The target is an antirestriction protein from Marinobacter, or possibly one domain of it. The binder, a nanobody, meets a site made of a short stretch of helix, several strand residues and neighbouring loops.

Target sequence: MSATAPCLSSAPASVFKFRKAAFPDYLSAYRAEIEQTVFSVMAEWQPQFRGAQWLYLATNSAGFFMEPVINERLKLFNPRNLVAVRADATTAGMALSLVAFTRLGCFTGDPVFYTAYNRLWLDAMDSANANDIKRLIA

Starting nanobody: QVQLQESGGGLVQAGGSLRLSCAASGTTSSIVWMGWYRQAPGKERELVAGINIRGITTYADSVKSRFTISRDNAKNTVYLQMNSLKPEDTAVYYCAAADSSDDFTLYWGQGTQVTVSS

Folding the sequences together gives this model.
């Protein structure tokens, strides 16, 4: 995919592909905690969310995130920083997962969450929605 | 449109308590979050506490354990119980409400002064 055709980029596509994956082995001891934390952050940012199926996705930099299966963009509001965005599933999933890794890193003290955060951060910042992710998680 | 009416501010000695109230009126059916921010002279406005329609609360670290936010859904009113007040809590306290009907729109109250004397 080339980013050198500006007159054809009225609807820019995602730069990276993300692929469905198994829940990663290196995080497996914390699977329940990661899922519960992602769901908790979602309930904070969008209390009207009715739930969804969730996908596990792997990124090119060996990152991991959970993505909700949704048909329309999510309206998200983070009251800690007053940021409101309308996010697609990938933006929401990456932002939620980064916050979950931050919270679990602080709560557990386990450096595995620093690794998880940094791997996901690399690909989140290469995505088309990097600015919305940065704003949400700041 | 949403209007926010604050009450309960005032002067109190350190160690004392105050209870702030904020009532929402107007078109309130899409309000999903209400909370309190504060601004002291020369400082930026900061989150104090908030509560959403699911009852999930958020607190600034500096007020955790001393302040309690609660909501009366029947009255569209939130309360901030402020205990063990310190001079550092002196600020104008603003009620805010988030409306989810489009992209989240924030409505703000006019603010109420809280002054904690030593």
């Amino acid at each position: 995919m080339s980013a050198t055709a500006p007159c054809l980029s009225s609807a820019p596509a995602s730069v990276f592909k993300f692929r469905k994956a198994a829940f990663p082995d290196y995080l497996s001891a914390y699977r329940a905690e990661i899922e519960q934390t992602v769901f908790s952050v979602m309930a904070e940012w969008q209390p009207q969310f009715r739930g969804a199926q969730w996908l596990y996705l792997a990124t090119n930099s060996a990152g991991f995130f959970m993505e909700p299966v949704i048909n329309e963009r999510l309206k998200l509001f983070n009251p800690r920083n007053l940021v409101a965005v309308r996010a697609d599933a990938t933006t929401a999933g990456m932002a939620l997962s980064l916050v979950a890794f931050t919270r679990l890193g602080c709560f557990t003290g386990d450096p595995v969450f620093y690794t998880a955060y940094n791997r996901l951060w690399l690909d989140a910042m290469d995505s088309a929605n990097a600015n919305d992710i940065k704003r949400l998680i700041a | 449109q949403v209007q926010l009416q604050e009450s309960g501010g005032g002067l109190v000695q350190a160690g004392g308590s105050l209870r702030l109230s904020c009532a929402a009126s107007g078109t309130t059916s899409s309000i999903v979050w209400m909370g309190w921010y504060r601004q002291a002279p020369g400082k930026e406005r900061e989150l104090v506490a908030g509560i959403n329609i699911r009852g999930i609360t958020t607190y600034a670290d500096s007020v955790k354990s001393r302040f309690t936010i609660s909501r009366d859904n029947a009255k569209n009113t939130v309360y901030l119980q402020m205990n063990s007040l310190k001079p550092e809590d002196t600020a104008v306290y603003y009620c805010a409400a988030a409306d989810s009907s489009d992209d989240f729109t924030l409505y703000w109250g006019q603010g109420t002064q809280v002054t904690v004397s030593s």

Residues are numbered sequentially along each chain, not by an antibody scheme. On the target, Ala43 and Glu44 lie in helix, Pro47, Gln48, Pro79 and Arg80 in loops, and Lys75 to Phe77, Leu82 and Ala84 to Arg86 in strands.

All structures and binding outcomes here are computer predictions, not measurements. Each round makes swaps in the binder and compares the result with the parent sequence, the best design so far.

## Round 1: Across the CDRs

The binder's Val32 touches the target's Pro47 and Gln48, Ile56 meets Ala43 and Glu44, Ser100 hydrogen-bonds to Gln48 and Lys75, and Leu106 rests on Phe77 and Leu82. Would it bind better or worse after Val32→Ile, Ile56→Thr, Ser100→Gln and Leu106→Phe?

Far worse, by prediction, so the parent sequence stays. Ile32 loses Gln48 and Thr56 loses Ala43, while Gln100 adds a hydrogen bond to Gln46 and Phe106 keeps the same partners. These modest shifts do not explain so large a drop.

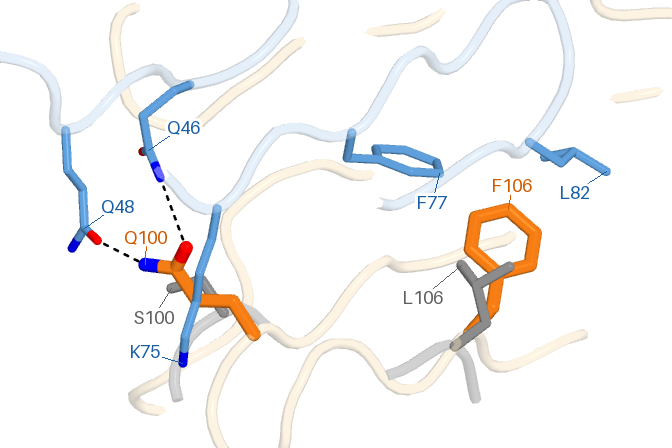
Ser100→Gln and Leu106→Phe beside the target's Gln46, Gln48, Lys75, Phe77 and Leu82, with old side chains gray, new ones orange and target residues blue. Each close-up shows one of several predicted models, with close polar atoms joined by dashes; the text follows the consensus of the predictions, so the two can differ.

## Round 2: Tryptophans and a valine

The binder's Asn52 hydrogen-bonds to the target's Ala43 backbone and touches Pro47. Ala98 meets Phe77, Asp102's backbone bonds to Lys75, and Asp103 forms a salt bridge with Arg86. Do Asn52→Trp, Ala98→Val, Asp102→Trp and Asp103→Trp make the association less stable?

Yes, it is predicted to be far less stable, and the swaps are dropped. No reliable bound arrangement emerges. The bulky rings may crowd positions that held small polar groups, though no single swap can be blamed.

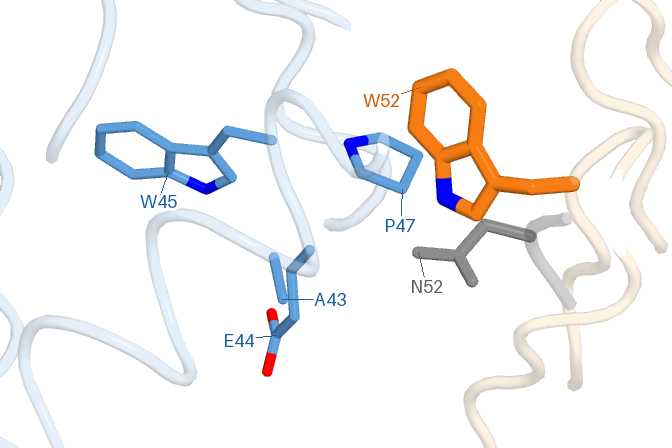
Asn52→Trp beside the target's Ala43, Glu44, Trp45 and Pro47.

## Round 3: Glycine at 104

Phe104, in the binder's CDR3, lies against the target's Lys75, Leu76, Phe77 and Ala84. Suppose Phe104→Gly were introduced. What would happen to binding?

It is predicted to weaken greatly, so Phe104 stays. The binder can no longer be placed with confidence. Glycine removes the whole ring and loosens the backbone, which suggests that phenylalanine anchors CDR3 on the strands.

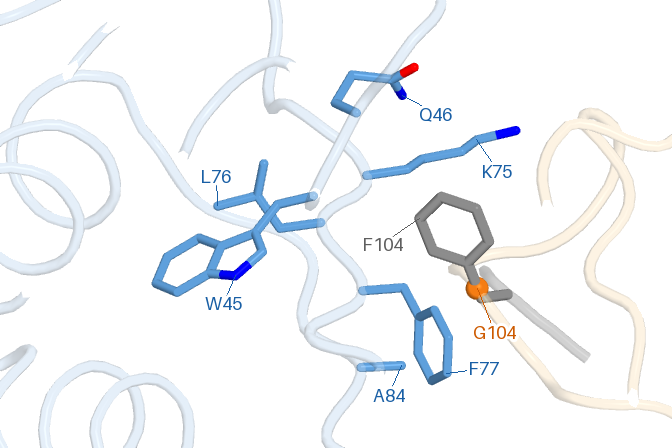
Phe104→Gly with the target's Lys75, Leu76, Phe77 and Ala84.

## Round 4: Branched side chains

The binder's Asn52 bonds to the target's Ala43 backbone, and Leu106 spans Phe77 and Leu82. Would binding be better or worse after Asn52→Thr and Leu106→Ile?

Worse, in the model, and neither is kept. Thr52 still touches Pro47 but loses the hydrogen bond, and Ile106 reaches only Phe77. The binder's Ile53 and Arg54 also leave Pro47, and Ile56 leaves Ala43. Threonine may be too short to hold CDR2 in place, although either swap could contribute.

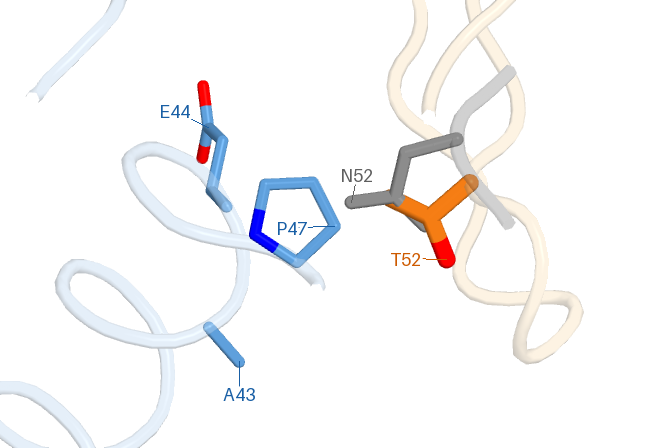
Asn52→Thr near the target's Ala43, Glu44 and Pro47.

## Round 5: Positions 53 and 102 to 104

The binder's Ile53 touches the target's Pro47, Asp102 bonds to Lys75, Asp103 pairs with Arg86, and Phe104 covers the strands. Do Ile53→Leu, Asp102→Asn, Asp103→Trp and Phe104→Leu destabilize the complex?

Yes, its predicted stability falls sharply, and the parent sequence stands. The model finds no convincing way to seat the binder. Losing the ring at 104 is a plausible cause, given round 3, but the other swaps may matter too.

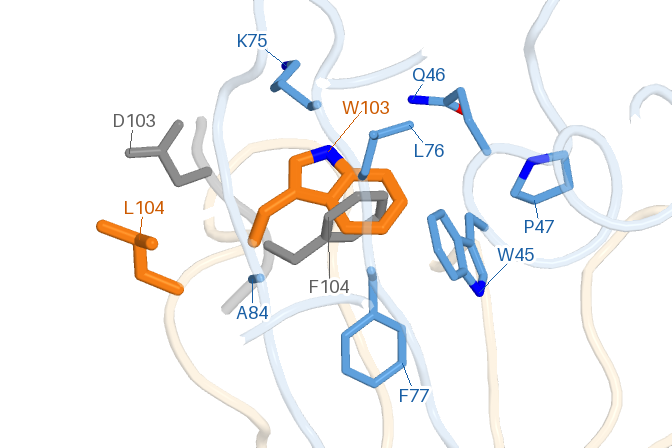
Asp103→Trp and Phe104→Leu, laid onto the parent's pose, near the target's Trp45, Lys75, Phe77 and Ala84.

## Round 6: Two charged residues

Arg54, in the binder's CDR2, leans on the target's Ala43 and Pro47, while Asp102 bonds to Lys75 through its backbone. Suppose Arg54→Thr and Asp102→Val were introduced. How would binding respond?

It is expected to weaken greatly, so both are discarded. The bound arrangement becomes uncertain, leaving no contacts to interpret. Both new residues branch close to the backbone, which might restrict the shapes their loops can take.

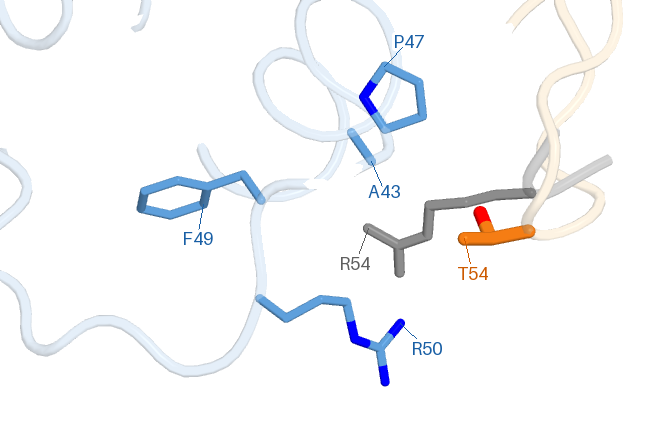
Arg54→Thr beside the target's Ala43, Pro47, Phe49 and Arg50.

## Round 7: Positions 53 and 101

The binder's Ile53 rests on the target's Pro47, and Ser101 only grazes Lys75. Would it bind better or worse after Ile53→Leu and Ser101→Gly?

Worse, according to the prediction, and the parent sequence is unchanged. Leu53 still meets Pro47 and Gly101 still grazes Lys75, so the contacts do not account for the loss.

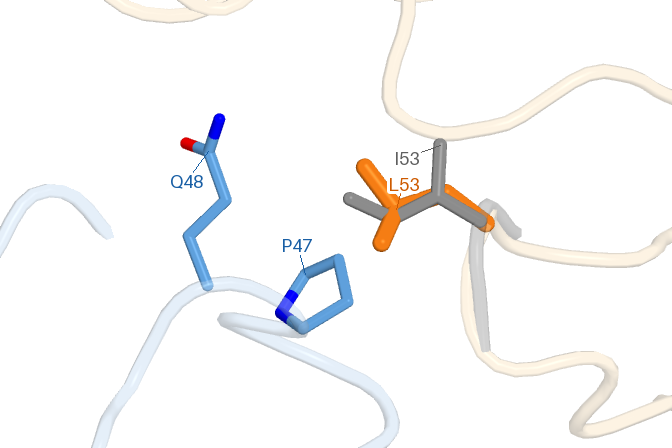
Ile53→Leu next to the target's Pro47 and Gln48.

## Round 8: Methionine at 104

The binder's Phe104 touches the target's Lys75, Leu76, Phe77 and Ala84. Does Phe104→Met make the association less stable?

Yes, it is predicted to be less stable, though the penalty is smaller than with glycine, and Phe104 remains. Met104 keeps Lys75 and Phe77 but loses Leu76 and Ala84. A flexible hydrophobic chain seems to replace only part of the ring's broad, flat surface.

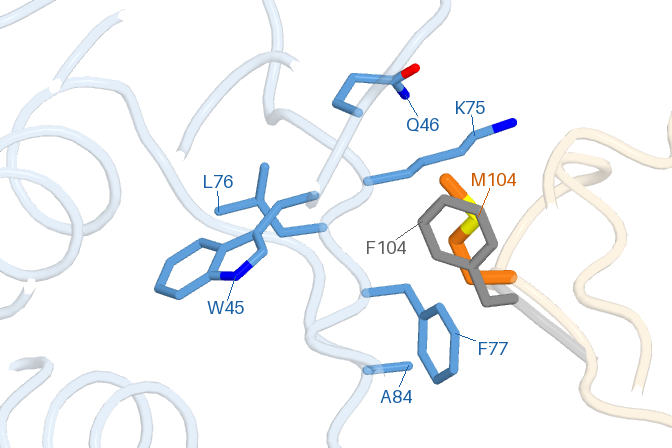
Phe104→Met among the target's Lys75, Leu76, Phe77 and Ala84.

## Round 9: Alanine and threonine

The binder's Asn52 bonds to the target's helix at Ala43, and Phe104 lies on the strands. Suppose Asn52→Ala and Phe104→Thr were made together. What would become of binding?

It would be far weaker, the model predicts, so neither goes forward. No trustworthy complex appears. Alanine cannot make the side-chain hydrogen bond and threonine offers little nonpolar surface, so both CDR2 and CDR3 probably lose their grip.

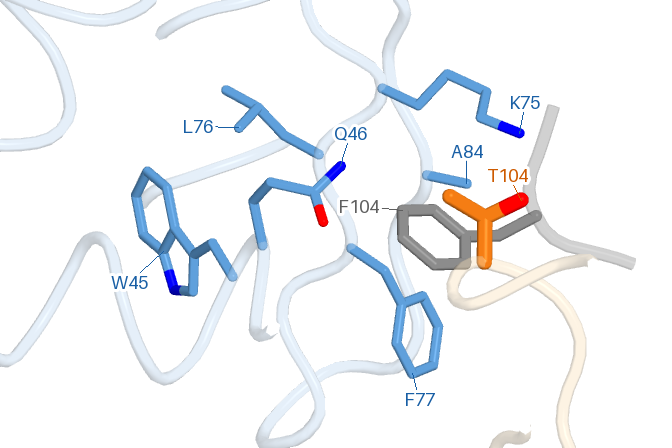
Phe104→Thr with the target's Lys75, Leu76, Phe77 and Ala84.

## Round 10: Positions 98 and 103

The binder's Ala98 touches the target's Phe77, and Asp103 makes the salt bridge with Arg86. Would binding be better or worse after Ala98→Phe and Asp103→Ser?

Better, by prediction, and this becomes the parent sequence. Phe98 reaches both Phe77 and Ala84, while Ser103 has no lasting target contact. The binder's Phe104 trades Leu76 and Phe77 for Val85 and Arg86, and Asp102's backbone now bonds to Arg86. The two rings may cover the strands more fully than one did. The swaps are not tested separately, but the salt bridge appears dispensable here.

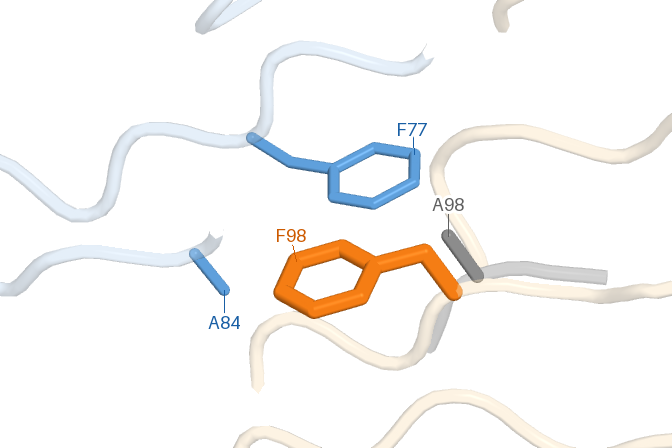
Ala98→Phe beside the target's Phe77 and Ala84.

## Round 11: Along CDR3

The binder's Phe98 meets the target's Phe77 and Ala84, Ser100 bonds to Gln48 and Lys75, Ser101 brushes Lys75 and Arg86, and Phe104 touches Lys75 and Ala84 to Arg86. Do Phe98→Arg, Ser100→Pro, Ser101→Asp and Phe104→Tyr make the complex less stable?

Yes, far less stable in the prediction, and all are dropped. The binder's placement becomes unreliable. Arginine brings charge to a nonpolar patch, and proline constrains the loop and lacks a backbone NH. Either could contribute, as could the other swaps.

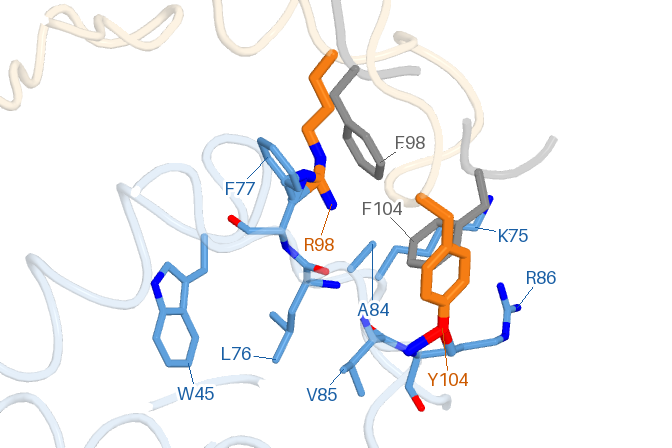
Phe104→Tyr and Phe98→Arg near the target's Lys75, Phe77, Ala84, Val85 and Arg86.

## Round 12: Opposite charges

The binder's Phe98 lies on the target's Phe77 and Ala84, and Ser101 skims Lys75 and Arg86. Suppose Phe98→Asp and Ser101→Arg were introduced. What would binding do?

It is predicted to weaken, so the parent sequence holds. Asp98 forms a salt bridge with Lys75, Asp102 forms another with Arg86, and the backbones of Arg101 and Ser103 bond to Lys75. However, the ring's contacts vanish, Ser100 loses its hydrogen bonds and Val32 leaves Pro47. The new polar pairings, which must compete with water, apparently do not repay those losses.

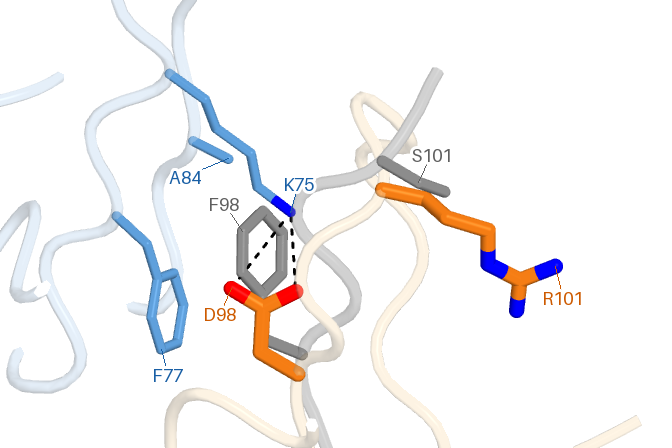
Phe98→Asp and Ser101→Arg by the target's Lys75, Phe77 and Ala84.

## Round 13: Tyrosine at 33

Trp33, in the binder's CDR1, sits against the target's Phe77 and Pro79. Would the binder do better or worse after Trp33→Tyr?

It is predicted to bind better, and Tyr33 joins the parent sequence. Tyrosine keeps the same partners, while the binder's Tyr59 gains a backbone hydrogen bond to Arg80 and Leu106 regains contact with Leu82. The smaller ring may let neighbouring residues settle closer to the target.

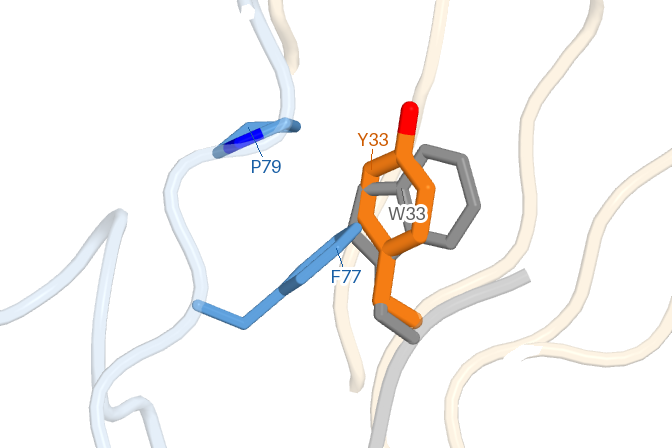
Trp33→Tyr against the target's Phe77 and Pro79.

## Round 14: Positions 29, 54, 56 and 101

The binder's Ser29 has no persistent target contact, Arg54 touches the target's Pro47, Ile56 meets Ala43 and Glu44, and Ser101 grazes Lys75 and Arg86. Do Ser29→Asp, Arg54→Gly, Ile56→Val and Ser101→Gly make the association less stable?

No, it is predicted to become more stable, and all four enter the parent sequence. Val56 keeps both helix contacts, Gly54 and Gly101 make only glancing ones, and Asp29 makes nothing steady. The binder's Ile53 gains Gln48, while Val32 loses Pro47 and Gln48, and Ser100 loses its bond to Gln48. Smaller residues may help the loops settle, but the contacts do not clearly explain the gain. Gly101 also appeared in round 7's weaker prediction, so it is no sure benefit.

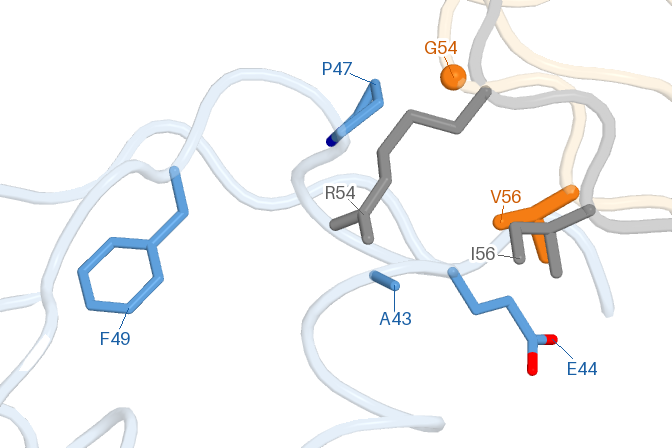
Ile56→Val and Arg54→Gly near the target's Ala43, Glu44, Pro47 and Phe49.

## Round 15: Serine and alanine

The binder's Asn52 now bonds to the target's backbone at both Ala43 and Glu44, and Phe104 touches Lys75, Ala84, Val85 and Arg86. Suppose Asn52→Ser and Phe104→Ala were introduced. What would happen to binding?

It would drop steeply, by prediction, and neither is kept. Ser52 touches Pro47 without bonding to the helix, and Ala104 holds no steady contact. The binder's Ile53 also leaves Pro47 and Gln48, and Thr58 leaves Pro79. Both replacements seem too short to reach their predecessors' main partners.

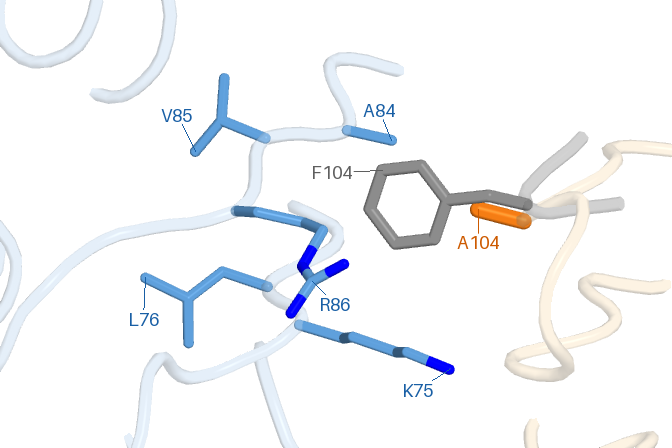
Phe104→Ala with the target's Lys75, Ala84, Val85 and Arg86.

## Round 16: Histidine at 52

The binder's Asn52 bonds to the target's Ala43 and Glu44 and touches Pro47. Would binding be better or worse after Asn52→His?

Far worse, the model predicts, so Asn52 stays. His52 retains only Pro47, the binder's Val56 shifts from the helix to Pro47, and Ile53 loses Pro47. Histidine can form hydrogen bonds, but its ring apparently cannot match the geometry of the amide. As a lone swap, this is the clearest evidence for asparagine here.

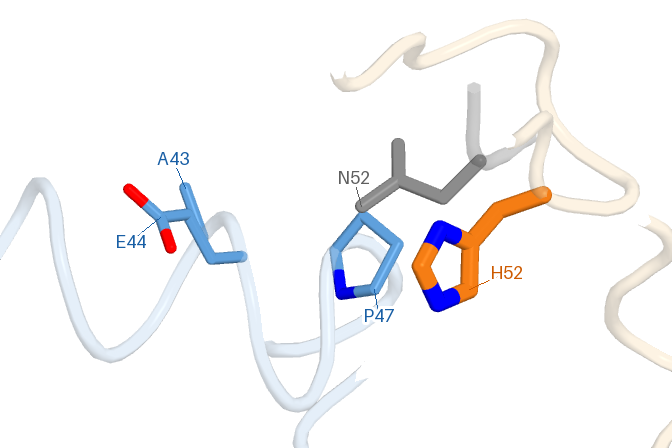
Asn52→His beside the target's Ala43, Glu44 and Pro47.

## Round 17: Lysine and three rings

The binder's Ile53 touches the target's Pro47 and Gln48, Thr58 meets Pro79 and Arg80, and Phe98 and Phe104 share the strands. Do Ile53→Lys, Thr58→Trp, Phe98→Tyr and Phe104→Tyr destabilize the complex?

Yes, its predicted stability is far lower, and the swaps are dropped. Lys53 only brushes its partners, and Trp58 exchanges Arg80 for Glu44. Tyr98 keeps its contacts, while Tyr104 hydrogen-bonds to Arg86 but loses Ala84 and Val85. The binder's Asn52 loses its Glu44 bond and Val56 leaves the helix. Bulky Trp58 may be displacing CDR2, though its effect is not isolated.

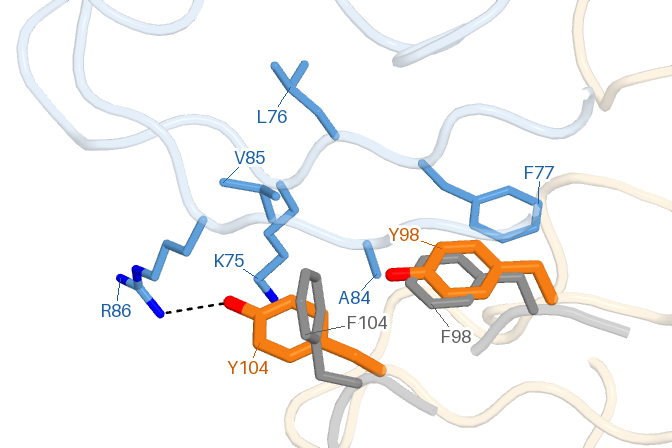
Phe104→Tyr and Phe98→Tyr with the target's Lys75, Phe77, Ala84, Val85 and Arg86.

## The resulting design

The best design comes from round 14 and carries Ser29→Asp, Trp33→Tyr, Arg54→Gly, Ile56→Val, Ala98→Phe, Ser101→Gly and Asp103→Ser. It is predicted to bind far better than the start, with a confidently modelled interface.

Final nanobody: QVQLQESGGGLVQAGGSLRLSCAASGTTDSIVYMGWYRQAPGKERELVAGINIGGVTTYADSVKSRFTISRDNAKNTVYLQMNSLKPEDTAVYYCAAFDSGDSFTLYWGQGTQVTVSS

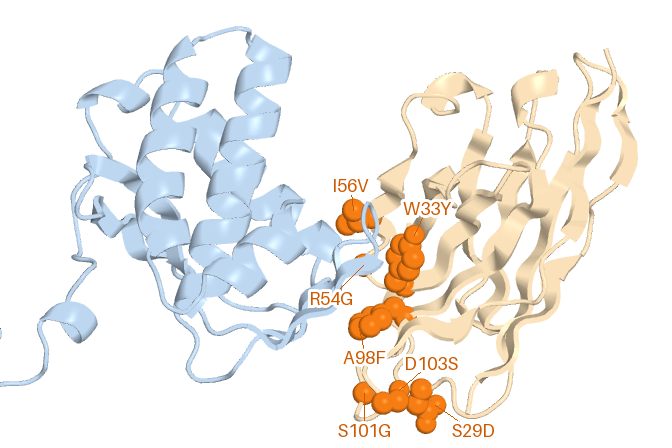
The whole final complex, with the target pale blue, the binder pale orange and side chains that differ from the start as orange spheres.

## What this target wants

The predictions favor broad nonpolar cover over the target's strands. Phenylalanine at binder position 104 lies across Lys75 and Ala84 to Arg86, and another at 98, introduced together with Ser103, covers Phe77 and Ala84. At 33, tyrosine is preferred to tryptophan against Phe77 and Pro79.

At the helix, they favor the binder's Asn52 bonding to the backbone of Ala43 and Glu44, flanked by compact hydrophobic residues: Ile53 on Pro47 and Gln48, and Val56 on the helix itself. The binder's Tyr37, Leu47, Thr58, Leu106 and Trp108 gather around the target's Pro79, Arg80 and Leu82, while Ser100's backbone bonds to Lys75.

The predictions argue most clearly against replacing Asn52 or Phe104, since every variant that does so fares worse. They also discourage charge at 98 and several bulky additions at once, although that evidence comes from combined swaps. Extra salt bridges or hydrogen bonds bring no predicted gain in the variants that give up these core contacts.